# A Minibinder Meets a Transglycosylase SLT Domain

Let's begin with a tryptophan. It sat on a helix of our target, a transglycosylase SLT domain-containing protein from Verrucomicrobiota, at a site built mostly from loops. Our binder was a 64-residue miniprotein. All the structures and outcomes here came from computer prediction, and none was confirmed by experiment.

The target: MPPATIIDVRRRRPKRRWLRWLLLLIVIDAAAFYWWWNNQVERRYNGIIRDAAAEFGVEYALIKAVIWQESRFDEKAVGQAGEIGLMQLMELAAFEWADEHGVHDFEHAHVFDPRTNILAGTYYLKTRLARYPRADDPLPYALADYNAGRAHVLRWAKEAARTNSALFLQNMDYPGTRRYIDQVTQRRDHYR

The starting binder: QFPPLEFSEAEGRAIIARLMRNYARADPEGRYRLYRLSRRLREKADLKGEADPERRYEAEQAAA

This is the structural model for those sequences.
């Protein structure tokens, strides 16, 4: 028969094991709250994204993936080159939308407004998608155009890479832009 | 009708804080664009006083 002292030591150990279970529950609850909070942030703009998708014929999941990649849904984000808001719009990109839609008295800072930003950014994305109709998949080209600019896309899209997106991706010498395309594409698949 | 450009003082300060975080990492052209944007936000949000990063930026550039 075990001595009573050994039994008393074992009873004290359950208190420490119970405390560890309490700490695990706190961690699980914090993780669940963090996950829930991130989902609320991502949902905030869903209505505007659907409106822009319908207006411009751009896939909802793609628009949402670009917003996630560009700003993590921070409507007040400002990039190092002066990119503004949810879709990180440069002044020239924002003015392409404003000029096409007859918007007067437009300023770059107007795209801090979430609706204006998503409409202008989705229009910009639409026009980049439309530039590559002969590609087997226009998305890598359009995302490279969005991120790095047309001059670099034309340099990478030479010969067979003009129509073969796998060759186009191989020609890219900007690791950051290749990563951008991969991350947006994976995130889009997540939102489908 | 395009909505008027409006920012509260709190919104203006939050955006300026984001501008200043990227200022040091920006190249000279990017720094100029961030400065211009900060100036425009100060005008629209009517920001005043010692917590005005645009005026601090201008003073730092002028002292150089």
């Amino acid at each position: 028969m075990p001595p009573a002292t050994i039994i008393d030591v074992r009873r004290r150990r359950p208190k420490r094991r119970w405390l560890r279970w309490l700490l695990l529950l706190i961690v699980i609850d914090a993780a669940a709250f963090y996950w829930w909070w991130n989902n609320q942030v991502e949902r905030r703009y869903n209505g505007i994204i659907r409106d822009a998708a319908a207006e411009f014929g751009v896939e909802y999941a793609l628009i949402k993936a670009v917003i996630w990649q560009e700003s993590r849904f921070d409507e007040k984000a400002v990039g190092q080159a002066g990119e503004i808001g949810l879709m990180q719009l440069m002044e020239l990109a924002a003015f392409e939308w404003a000029d096409e839609h007859g918007v007067h008295d437009f300023e770059h800072a107007h795209v801090f407004d979430p609706r204006t930003n998503i409409l202008a950014g989705t229009y910009y994305l639409k026009t980049r998608l439309a530039r590559y109709p002969r590609a087997d998949d226009p998305l890598p080209y359009a995302l490279a155009d969005y991120n790095a600019g047309r001059a670099h896309v034309l340099r990478w899209a030479k010969e067979a890479a003009r129509t073969n997106s796998a060759l186009f991706l191989q020609n890219m010498d900007y690791p950051g832009t290749r990563r951008y395309i991969d991350q947006v594409t994976q995130r889009r698949d997540h939102y489908r | 009708q395009f909505p008027p450009l409006e920012f509260s003082e709190a919104e203006g300060r939050a955006i300026i804080a984001r501008l200043m975080r990227n200022y040091a990492r920006a190249d000279p052209e990017g720094r100029y664009r961030l400065y211009r944007l900060s100036r425009r936000l100060r005008e629209k949000a009517d920001l005043k006083g010692e917590a005005d990063p645009e005026r601090r930026y201008e003073a730092e550039q002028a002292a150089a």

That tryptophan was W97. Together with V103, F106, H110 and T116, it received the binder's F2. Binder helix 1 ran along the target loop from D74 to Q80, while helix 2 reached I84, E107 and F112. Each mutant was compared with the best design so far, which I'll call the reference.

## L5F

Now, when it came to L5F, predicted binding got worse. In the binder's opening loop, leucine had rested against target A109 and H110, and phenylalanine did the same. The ring found no new partner, though the contacts alone don't explain the loss.

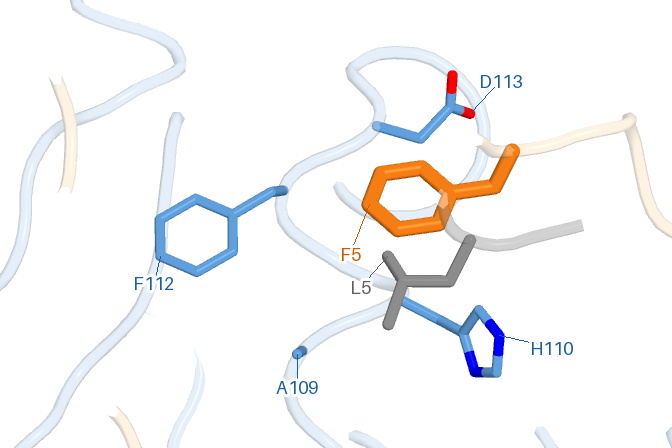
L5F near target A109, H110 and F112, with the old binder laid onto the new pose, the old side chain gray, the new one orange and target residues blue. Here and below, any dashes link polar atoms that lie close in one sampled model; a bond that most other predictions lack is treated as absent in the text.

## D52E

So here's the deal with D52E: it was predicted to bind better, and it became the reference. Neither acid at this helix 3 position touched the target steadily. Binder R18 did add packing against target D74, but any link to the mutation remained unclear.

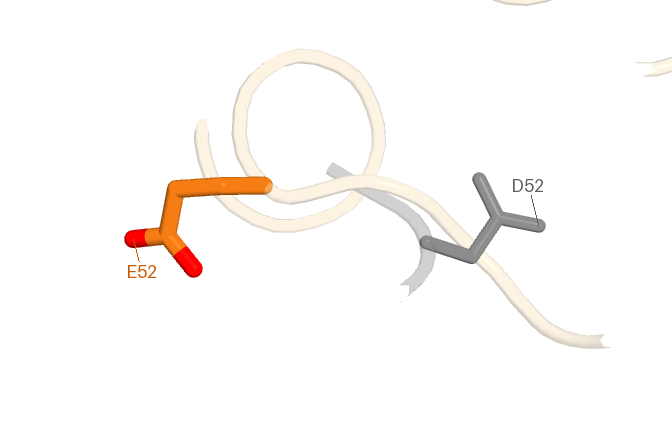
D52E, with the old binder laid onto the new pose and no target residue close enough to draw.

## A26N

When introduced into this binder, A26N severely impaired predicted binding. The alanine, in the loop after helix 1, had leaned on target Q80. Asparagine made no lasting contact, and the binder docked differently. Perhaps this turn had little room for a larger, polar group.

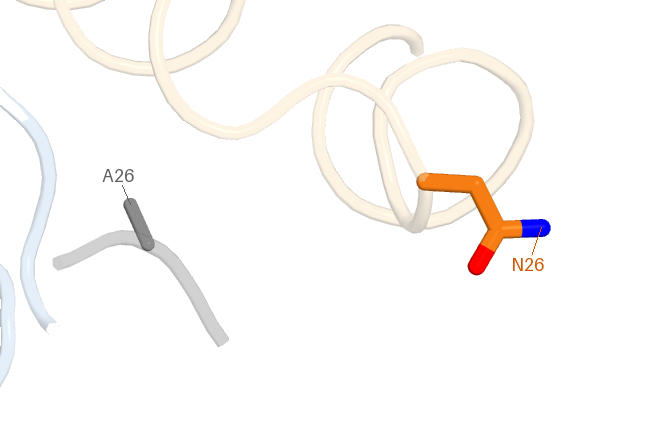
A26N, with the old binder laid onto the new pose and no target residue within drawing range.

## L34G

With L34G, predicted binding got far worse. This helix 2 leucine had only grazed target V78, G79, Q80 and G82, yet the mutant could not be placed with confidence. Glycine removes the side chain and tends to destabilize helices, so the binder's own fold may have suffered.

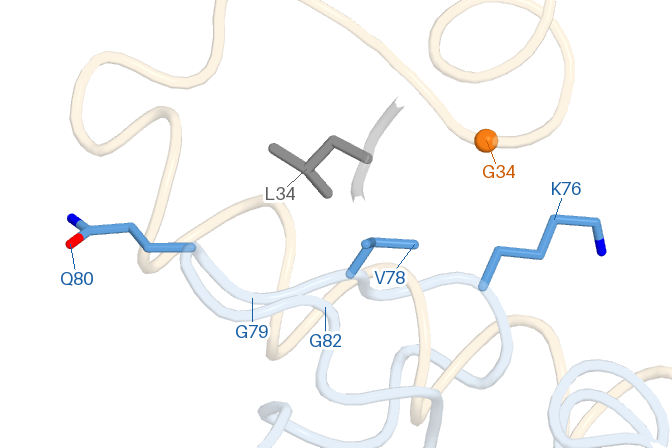
L34G laid onto the earlier pose, beside target V78, G79, Q80 and G82.

## N22S

As for N22S, it was predicted to bind better and took over as the reference. On helix 1, serine kept asparagine's hydrogen bond to the target's V78 backbone and its contact with Q80, while letting go of G79. Binder R18, R33 and K44 picked up V78, A81 and E107, respectively, and L37 lost V78 and F112. A shorter polar group may have let the helix settle more comfortably.

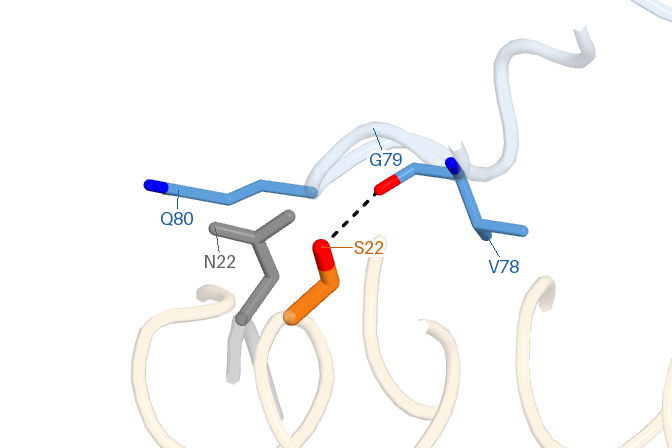
N22S beside target V78, G79 and Q80.

## F2Y, S22Y, A26T and L34R

Introduced together, F2Y, S22Y, A26T and L34R sharply impaired predicted binding. No reliable pose emerged. The mutations added a hydroxyl to the ring by target W97, and bulk or charge at positions facing V78 to G82. Crowding was plausible, but no single mutation could be blamed.

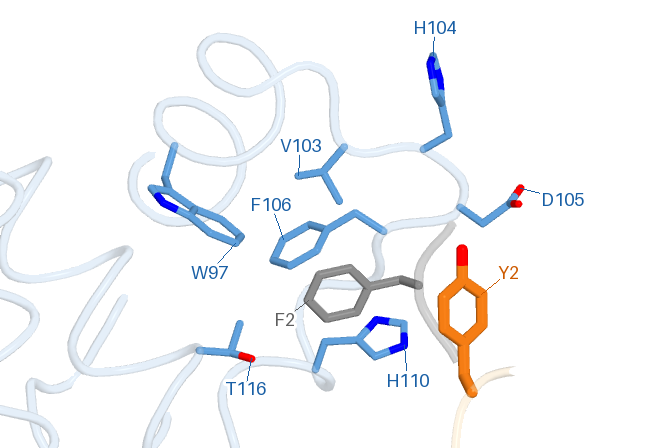
F2Y laid onto the earlier pose, among target W97, V103, F106, H110 and T116.

## E11D, L19I, L41I and K44L

Now, with E11D, L19I, L41I and K44L, predicted binding improved, and all four went into the reference. On helix 1, E11 had simply lain against target K76, whereas the shorter D11 also formed a salt bridge with it. I19 kept leucine's contact with V78.

On helix 2, I41 held target F112 but gave up A109, and L44 only brushed A109 where lysine had met E107. Binder A14 reached K76 and L37 regained V78 and F112, although P3 lost a backbone hydrogen bond to H110. The salt bridge makes a tempting explanation, but the credit belonged to the group.

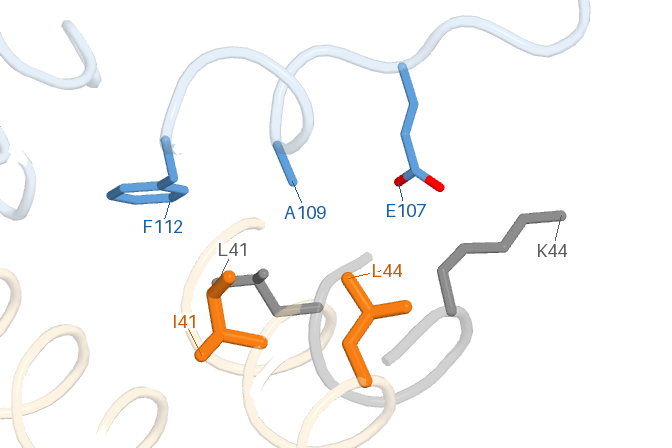
L41I and K44L beside target E107, A109 and F112.

## P3Y, L5F, R18L and S22A

Here's the deal with P3Y, L5F, R18L and S22A: the mutant was predicted to bind far worse. It had no trustworthy pose. P3 had skimmed target H110, and L5F had already been unfavorable alone. Leucine could not replace R18's salt bridge to D74, and alanine lacked the hydroxyl S22 could offer the V78 backbone. Any of these might have contributed.

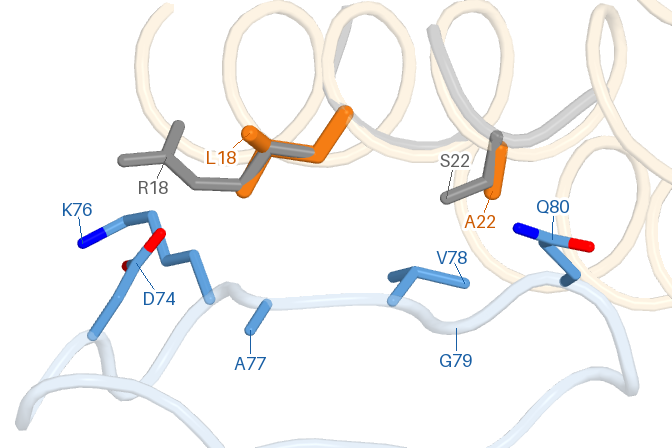
R18L and S22A laid onto the earlier pose, along target D74, K76, V78 and Q80.

## F2E, L5K, F7W and I15L

When brought in together, F2E, L5K, F7W and I15L greatly weakened predicted binding. The now charged positions 2 and 5 lost their hold on the target patches around W97 and A109. W7 met A109 instead of F112, while L15 kept K76 and F112. The D11 salt bridge also disappeared. Putting charges against largely nonpolar surfaces was a likely cost, though it was not tested separately.

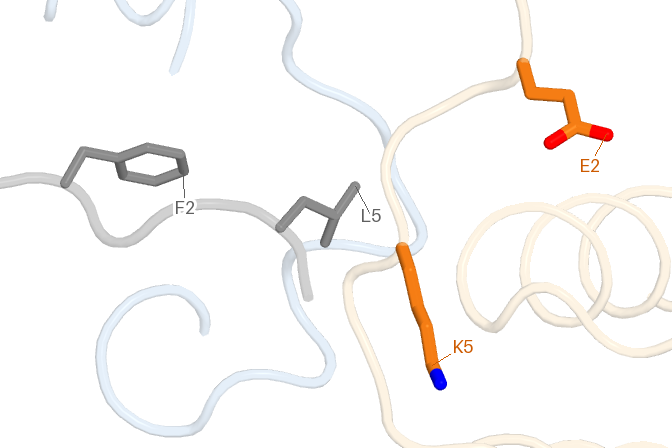
F2E and L5K, with the old binder laid onto the new pose and no target residue near enough to show.

## I15L, I19L, R33Y and R40N

When it came to I15L, I19L, R33Y and R40N, predicted binding got much worse. Both leucines kept their target partners, K76 and F112 for position 15 and V78 for position 19. On helix 2, Y33 settled against M90, which arginine had only grazed. Neutral N40 touched A109 but gave up the salt bridge to E107. That loss may have mattered, and a new bridge from binder R36 to target E91 did not rescue the mutant.

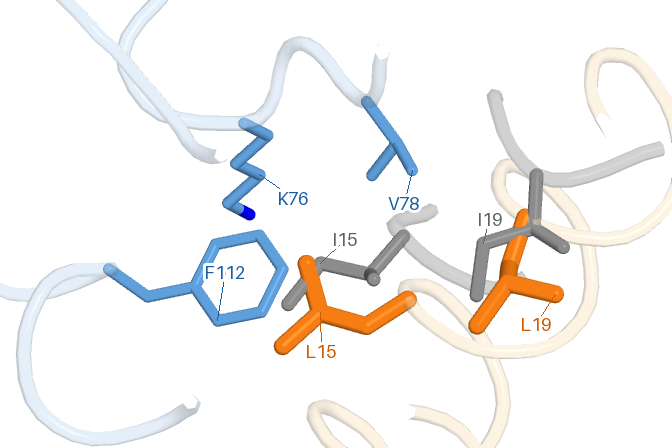
I15L and I19L beside target K76, V78 and F112.

## F2Y, F7L, R13E and E52L

The mutant with F2Y, F7L, R13E and E52L was predicted to bind far worse. The binder adopted another pose, with Y2 away from the target's W97 patch and L7 off F112. Position 13 still had no steady partner, while L52 now met target L92. Both mutants containing F2Y fared badly, but each carried other mutations too.

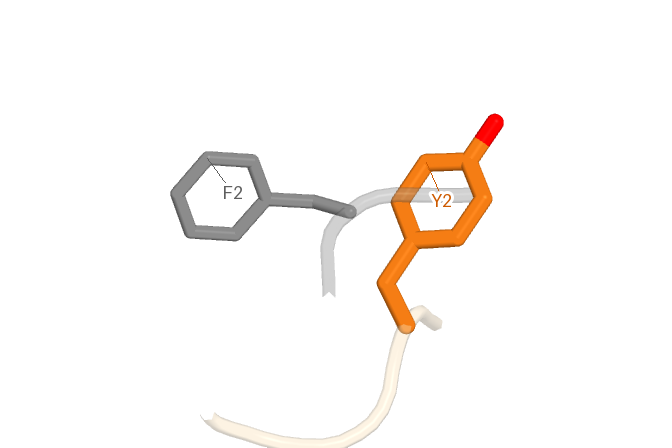
F2Y, with the old binder laid onto the new pose and no target residue close enough to appear.

## I15W

On its own, I15W impaired predicted binding. Isoleucine had spanned target K76 and F112, whereas tryptophan kept only F112. Binder F7 moved from F112 to A109 and H110, and L5 lost E107 and A109. The big indole seems to have displaced its neighbors.

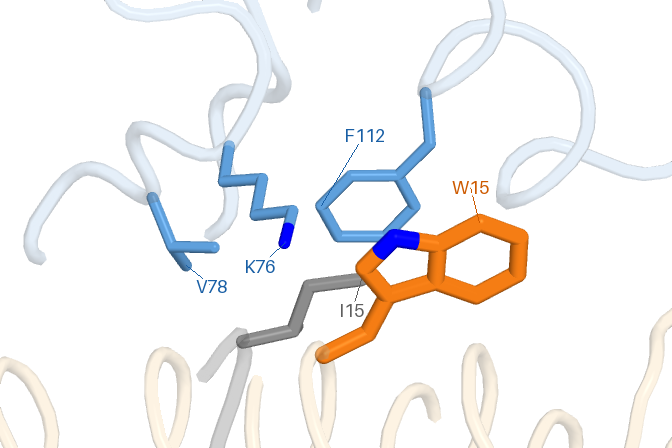
I15W beside target K76, V78 and F112.

## I19Y

Now, for I19Y, predicted binding dropped steeply. Isoleucine had nestled against target V78, as leucine had before it, but tyrosine hardly reached that residue. A compact aliphatic group apparently suited the valine better than a long ring with a polar tip.

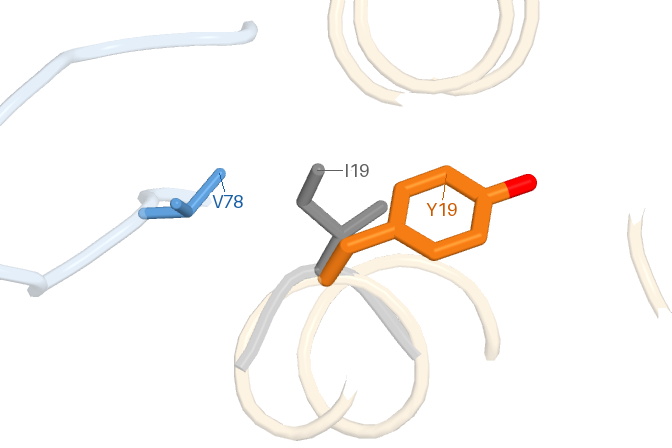
I19Y beside target V78.

## F2W

And here's the deal with F2W: it was predicted to bind about the same, so the reference stayed. Tryptophan kept target W97, V103, F106 and H110, lost T116, and added a hydrogen bond to H110. Binder P3 also picked up D113. The gains and the loss may have balanced out.

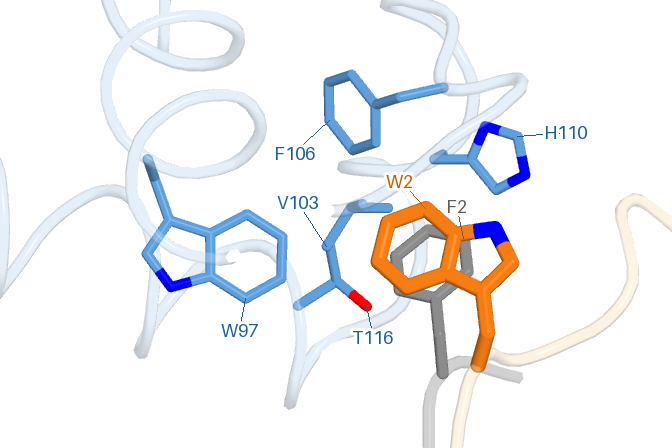
F2W among target W97, V103, F106, H110 and T116.

## F7I, A14E, A26S and L34T

Introduced as a set, F7I, A14E, A26S and L34T badly impaired predicted binding. The mutant had no dependable pose. It removed the ring that met target F112, enlarged the alanine beside K76, and made both positions facing Q80 more polar. Their separate effects could not be untangled.

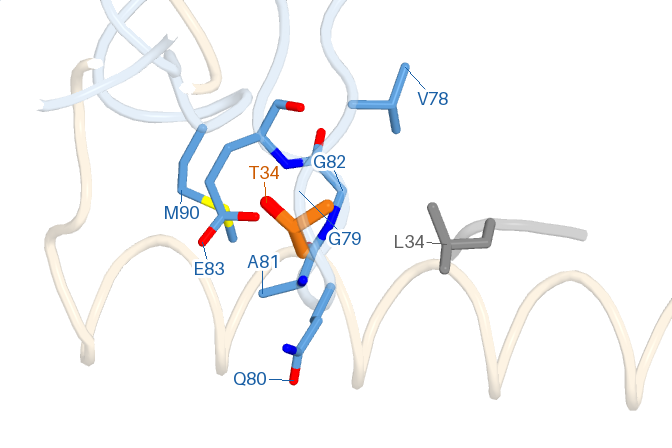
L34T laid onto the earlier pose, near target V78, G79, Q80 and G82.

## What this target wants

The best design carried E11D, L19I, N22S, L41I, K44L and D52E. It was predicted to bind far better than the start, with a confidently modelled interface.

Its sequence: QFPPLEFSEADGRAIIARIMRSYARADPEGRYRLYRLSRRIRELADLKGEAEPERRYEAEQAAA

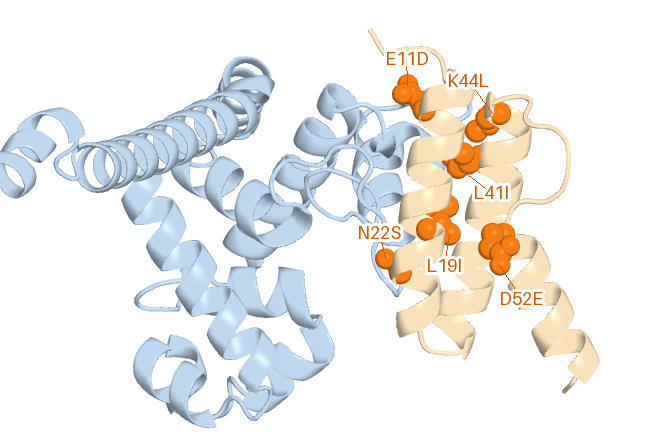
The final complex, with the target pale blue, the binder pale orange and side chains that differ from the start as orange spheres.

So what should we take home? The predictions favored phenylalanine or tryptophan at binder position 2, against the target's W97 patch, and leucine at 5, by A109 and H110. Nonpolar F7, I15, L37 and I41 gathered around target F112, while I19 and L37 covered V78.

Polar partners completed the favored design: binder D11 with target K76, R18 with D74, R40 with E107, and a small S22 bonding to the V78 backbone. These salt bridges were never tested individually. Near target Q80, the predictions favored keeping A26 and L34.

They argued against aromatic rings at 5, 15 and 19, asparagine at 26 and glycine at 34, and more tentatively against charges at 2 and 5. Along the target's D74 to Q80 loop, compact side chains generally fared better in the predictions than added bulk.